Interviewer: The target is a DUF2960 domain-containing protein: MTHKVRYKFNGVAKEISFSYSRYRNMHEAVADAEGLDLTHFLQTEQRVATISKGKATVRNFRDAEFVKMGFTELYFLKNGQE

The starting binder is a nanobody: QVQLQESGGGLVQAGGSLRLSCKASGIIMSIALPTWYRQAPGKERELVALIFADGSKETVDSVKGRFTISRDNVQNTVYLEMNNLKPEDTAVYYCNADRTKRGIDYWGQGTQVTVSS

A model of the two together, with the target as the first chain:
Amino acid sequence: MTHKVRYKFNGVAKEISFSYSRYRNMHEAVADAEGLDLTHFLQTEQRVATISKGKATVRNFRDAEFVKMGFTELYFLKNGQE
Amino acid sequence: QVQLQESGGGLVQAGGSLRLSCKASGIIMSIALPTWYRQAPGKERELVALIFADGSKETVDSVKGRFTISRDNVQNTVYLEMNNLKPEDTAVYYCNADRTKRGIDYWGQGTQVTVSS
Repeated sequence: MTHKVRYKFNGVAKEISFSYSRYRNMHEAVADAEGLDLTHFLQTEQRVATISKGKATVRNFRDAEFVKMGFTELYFLKNGQE
Repeated sequence: QVQLQESGGGLVQAGGSLRLSCKASGIIMSIALPTWYRQAPGKERELVALIFADGSKETVDSVKGRFTISRDNVQNTVYLEMNNLKPEDTAVYYCNADRTKRGIDYWGQGTQVTVSS
């Protein structure tokens, strides 16, 4: 199943196609689209996941770090939405 | 140059308290991910606590309710308040600061905590 993901990178609006067969989540897809290396981030995210009591903590960390990387307004487009 | 320097370790009786400090230079701790680790003899290094930029915190279950991480942004220093210490808390305690945006992290030299019965 292919999805559409919309985002802004450094203020520039973009849209990509995304598939769970290629990416774990939309964050990894948009980082790859912008050529960013997530190796260190994923190691740090795993450390946060290890000590955290809930998935919300990890998601909040990921969202905050992606804002620092320049991503904003990151979301899936639903069927028929523009 | 980034330097992290731990202090506040020492010998303490069981049930006692210590406050560890990690003073940083060359890195702003309020935008890093400061983390305390410890390593006891014959054991793997383990996460103890970390503090996020928004001030929220995570602490490993084995020390929950006894240890508290905190940050002083003016002094650029991170603390580990340790209460009701047990002999099992005996370890070298390390400060780590992670500049995730830059893909690099830093370690202090460690400070020894010894809890006698």

Where do they meet?

Designer: On a largely helical face of the target, where hydrophobic Val48, Ile51 and Phe61 lie alongside polar His40, Thr44, Arg47 and Glu65. The nanobody contributes all three CDR loops and some framework. Numbering runs sequentially along each chain, without an antibody scheme. All structures and binding changes here are computed predictions, not measurements.

Interviewer: If L50V in CDR2 were the only difference from the start, would binding remain the same?

Designer: Yes, it is predicted to stay about the same. The binder's Leu50 rests against the target's Val48 and Ile51, while the shorter valine only grazes Ile51, so that packing seems dispensable. The starting sequence remains the working design.

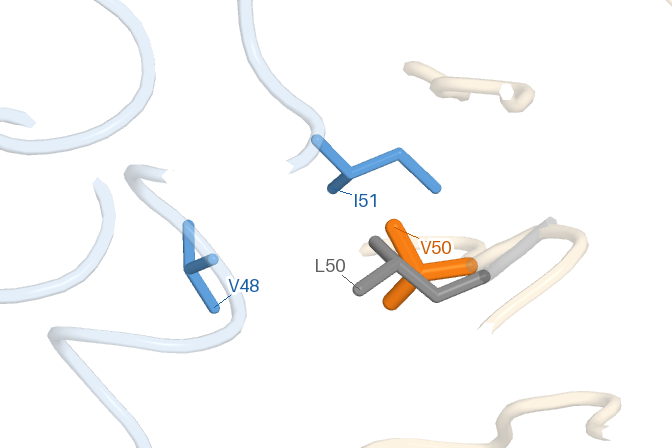
L50V beside the target's Val48 and Ile51, with the old side chain gray, the new one orange and target residues blue. Throughout, dashed lines are the polar contacts of just the one model drawn; some don't hold up in repeat predictions, and the text doesn't count them.

Interviewer: Does D98L, in CDR3, leave binding intact?

Designer: No, it severely impairs predicted binding. The binder's Asp98 hydrogen-bonds to the target's His40 and Thr44 and forms a salt bridge with Arg47. A leucine side chain can do neither, which probably explains why the variant has no reliable placement.

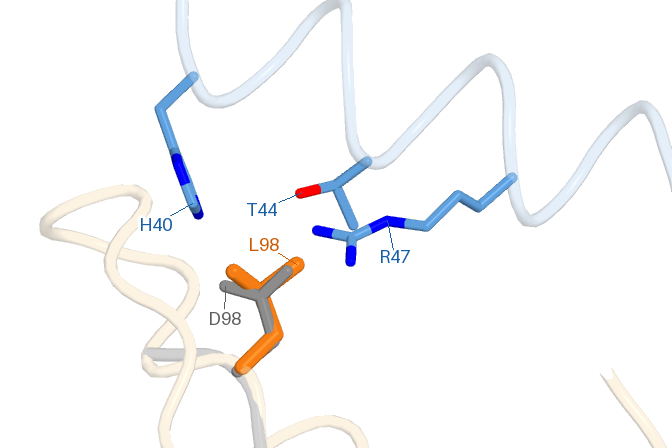
D98L laid onto the earlier design's pose, with the target's His40, Thr44 and Arg47.

Interviewer: Tell me if F52S, in CDR2, compromises binding.

Designer: Yes, modelled binding is badly compromised. The binder's Phe52 covers the target's Val48, Thr57 and Phe61. With serine, no convincing complex emerges, presumably because a small polar group is a poor match for that mostly hydrophobic patch.

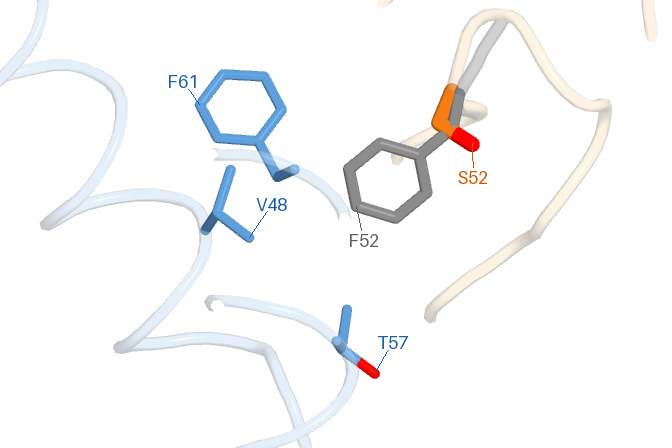
F52S laid onto the earlier design's pose, with the target's Val48, Thr57 and Phe61.

Interviewer: With only L33V changed, in CDR1, would binding stay the same?

Designer: No, it would be expected to fall sharply. The binder's Leu33 leans on the target's Phe61. Valine may be too short to reach the ring, though the variant's position is too uncertain to tell.

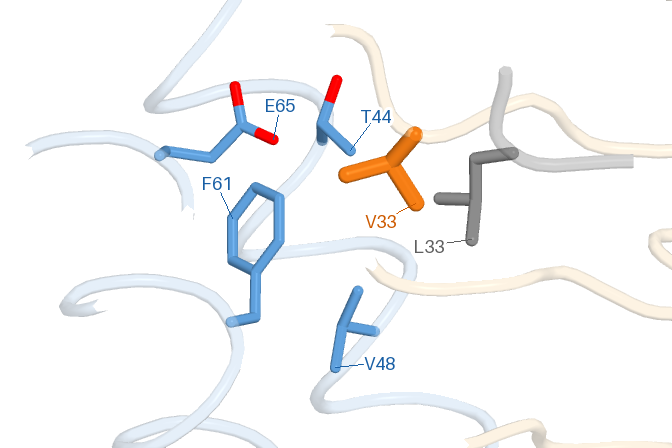
L33V with the target's Thr44, Val48, Phe61 and Glu65.

Interviewer: Does L50F leave binding unharmed?

Designer: No, predicted binding is far weaker, and no dependable arrangement appears. Since valine is tolerated here, the likely trouble is bulk: a ring may not fit where leucine meets the target's Val48 and Ile51.

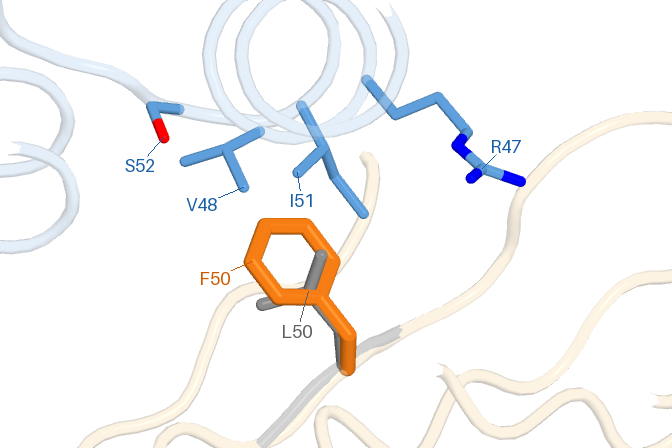
L50F laid onto the earlier design's pose, with the target's Arg47, Val48, Ile51 and Ser52.

Interviewer: Tell me whether T100V, in CDR3, compromises binding.

Designer: It doesn't; it greatly strengthens predicted binding. The binder's Thr100 touches the target's Thr44 and hydrogen-bonds to Glu65. Valine gives up that bond and nestles against Phe41, Phe61 and Glu65. Exchanging a hydroxyl for a methyl keeps the shape and probably suits those aromatic neighbours better. T100V joins the working design.

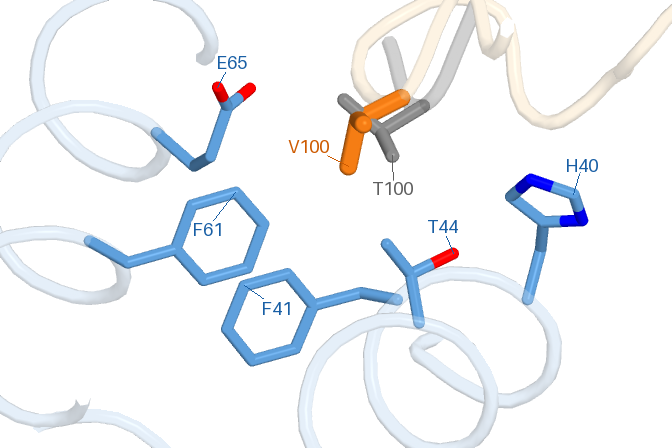
T100V with the target's Phe41, Thr44, Phe61 and Glu65.

Interviewer: If G103L were the only difference from that working design, would binding hold steady?

Designer: No, computed binding drops steeply. The binder's Gly103 just brushes the target's His40, and leucine makes fuller contact, so the contacts don't explain the loss. Perhaps CDR3 needs glycine's backbone freedom.

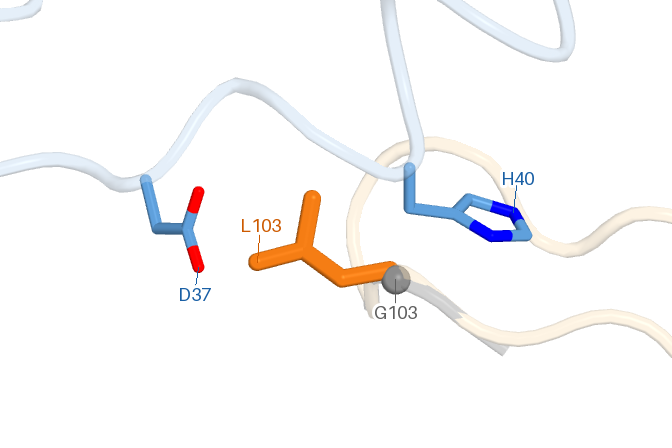
G103L with the target's Asp37 and His40.

Interviewer: Does V100F leave binding intact?

Designer: No, it is predicted to impair binding badly. The binder's Val100 fits against the target's Phe41, Phe61 and Glu65, whereas the phenylalanine variant cannot be placed with any certainty. The ring is probably too large for that space, and valine stays.

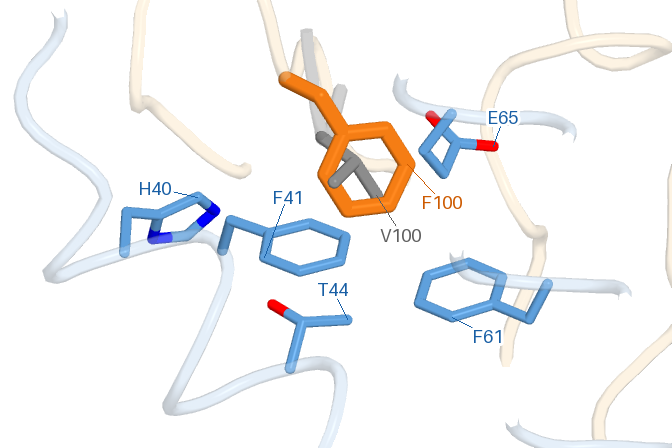
V100F with the target's Phe41, Thr44, Phe61 and Glu65.

Interviewer: Tell me if R99L weakens binding.

Designer: No, predicted binding is intact. Although this CDR3 position lies between two interface residues, neither arginine nor leucine consistently reaches the target. The binder keeps Arg99.

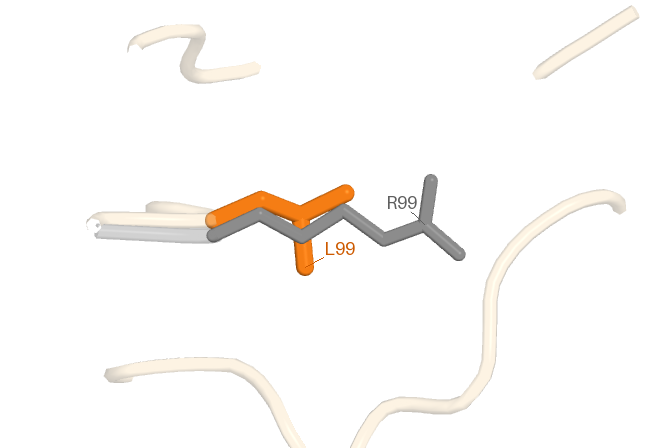
R99L, with no target residue close enough to be drawn.

Interviewer: If E58K, in CDR2, were the only new mutation, would binding remain the same?

Designer: Yes, modelled binding is about the same. Glutamate lies against the target's Ile51 and Ser52, and lysine against Ile51 and Thr57. Neither has a charged partner, which may be why reversing the charge matters little. The binder's Glu58 stays.

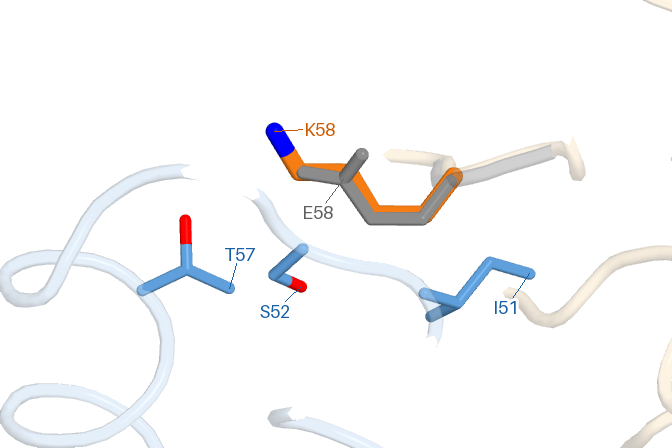
E58K with the target's Ile51, Ser52 and Thr57.

Interviewer: Does T59F, next along in CDR2, preserve binding?

Designer: Yes, it is essentially untouched in the prediction. Both threonine and phenylalanine only skim the target's Ile51. The binder's Leu50 loses its packing against the target's Val48 and Ile51, again suggesting that those contacts contribute little. The mutation is not carried forward.

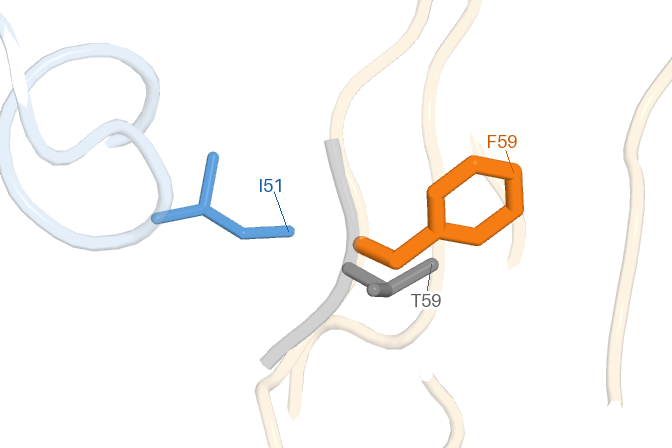
T59F with the target's Ile51.

Interviewer: Tell me if K101A, in CDR3, compromises binding.

Designer: It doesn't; it is expected to strengthen it. The binder's Lys101 lies against the target's Lys68. Alanine keeps that contact and adds a backbone hydrogen bond to the target's Glu65. Removing a positive charge beside another lysine may let the loop settle closer. Elsewhere, the binder's Val100 gains contact with the target's Thr44, while the binder's Leu50 leaves the target's Val48 and the binder's Asp105 loses its salt bridge to the target's Arg47. K101A joins T100V in the working design.

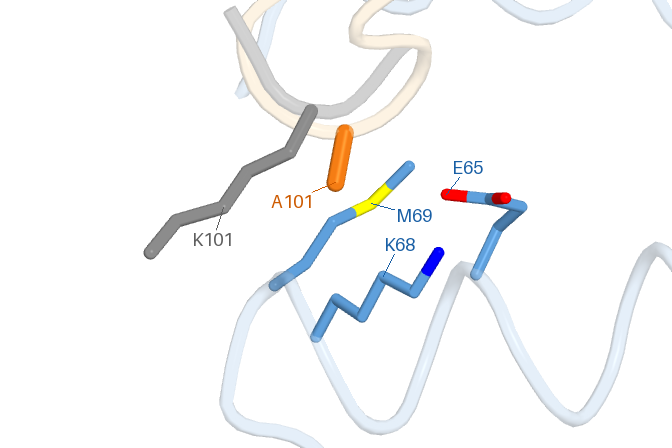
K101A with the target's Glu65, Lys68 and Met69.

Interviewer: This round returns to E58K. Added to T100V/K101A, would it leave binding the same?

Designer: Yes, predicted binding again hardly moves. This time both side chains rest on the target's Ile51 and Ser52, so their carbon stems may serve equally well whatever the charge at the tip. Glutamate is retained.

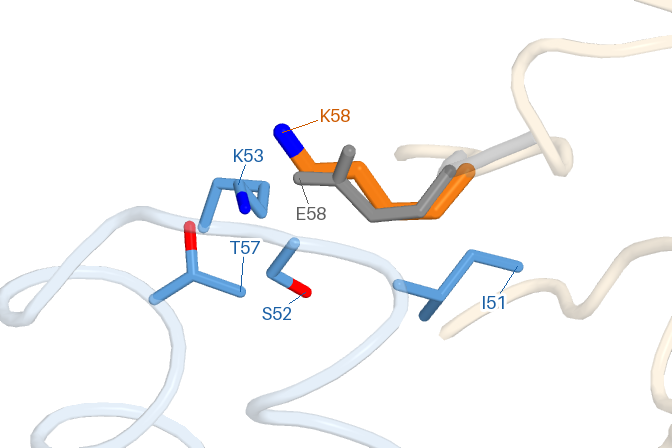
E58K with the target's Ile51, Ser52, Lys53 and Thr57.

Interviewer: Does F52Y leave binding intact?

Designer: Yes, computed binding is essentially unchanged. Tyrosine covers the target's Val48, Thr57 and Phe61 just as phenylalanine does, and its extra hydroxyl brings no apparent benefit or cost. The working design keeps Phe52.

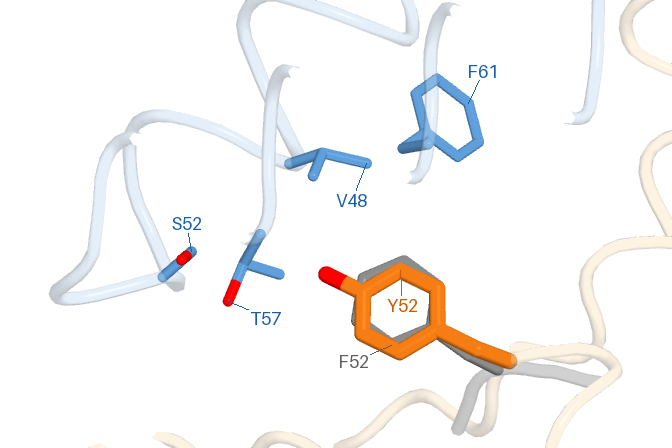
F52Y with the target's Val48, Ser52, Thr57 and Phe61.

Interviewer: Tell me whether F52I compromises binding.

Designer: No, binding is predicted to hold at about the same level. Isoleucine keeps the contacts with the target's Thr57 and Phe61 but loses Val48, which the binder's Leu50 picks up. The binder's Asp54 and Glu58 also gain hydrogen bonds to the target's Asn60 and Thr57, respectively. An aromatic ring seems unnecessary here, but with no clear gain the working design stands.

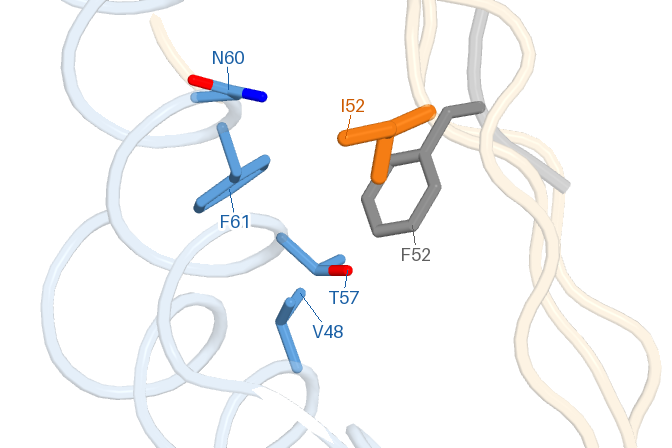
F52I with the target's Val48, Thr57, Asn60 and Phe61.

Interviewer: If F52L were the only difference, would binding remain the same?

Designer: Yes, it would be expected to stay much the same. Of phenylalanine's three partners on the target, leucine reaches only Thr57 and Phe61, and lightly, while the binder's Leu50 again takes up the target's Val48. Set against serine, this suggests that a sizeable, largely hydrophobic side chain matters more than any exact contact. Phenylalanine remains.

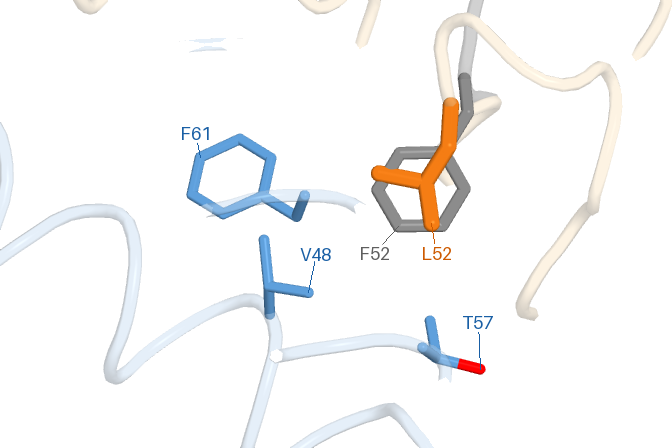
F52L with the target's Val48, Thr57 and Phe61.

Interviewer: Does V100L leave binding intact?

Designer: No, it impairs predicted binding. Leucine touches the same target residues as valine, Phe41, Thr44, Phe61 and Glu65, but the backbone hydrogen bond from the binder's Ala101 to the target's Glu65 disappears. The longer side chain may nudge the loop outward, which would fit the larger loss with phenylalanine. Valine stays.

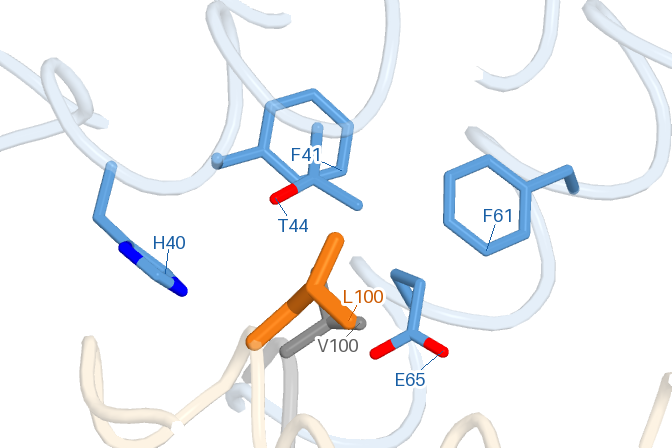
V100L with the target's Phe41, Thr44, Phe61 and Glu65.

Interviewer: Which design comes out best overall?

Designer: The one carrying T100V/K101A. Its predicted binding is far better than the start's, with moderate confidence in the modelled interface. Its sequence is: QVQLQESGGGLVQAGGSLRLSCKASGIIMSIALPTWYRQAPGKERELVALIFADGSKETVDSVKGRFTISRDNVQNTVYLEMNNLKPEDTAVYYCNADRVARGIDYWGQGTQVTVSS

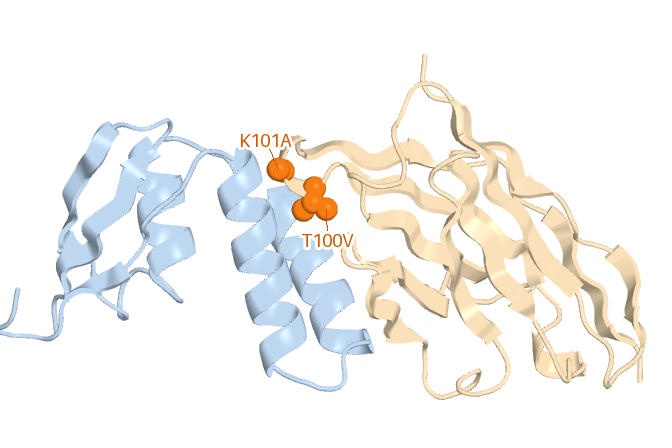
The whole final complex, with the target pale blue, the binder pale orange and the side chains changed by T100V/K101A as orange spheres.

Interviewer: What does this target want from a binder?

Designer: The predictions favor a CDR3 that pairs a polar anchor with a compact hydrophobic contact. The binder's Asp98 supplies hydrogen bonds to the target's His40 and Thr44, and valine at binder position 100 fits against the target's Phe41 and Phe61. At binder position 101, alanine does better than lysine beside the target's Glu65 and Lys68. In the other loops, they favor leucine at 33 against the target's Phe61, and a sizeable, largely hydrophobic residue at 52, where phenylalanine, tyrosine, isoleucine and leucine all serve. Binder positions 58, 59 and 99 tolerate the mutations tried without gaining from them.

The changes to avoid in the binder, going by the predictions, are replacing Asp98 or Gly103 with leucine, shortening Leu33 to valine, putting a small polar residue at 52, and crowding position 50 with a ring or position 100 with leucine or phenylalanine. Added hydrophobicity appears to help only where the side chain fits the space.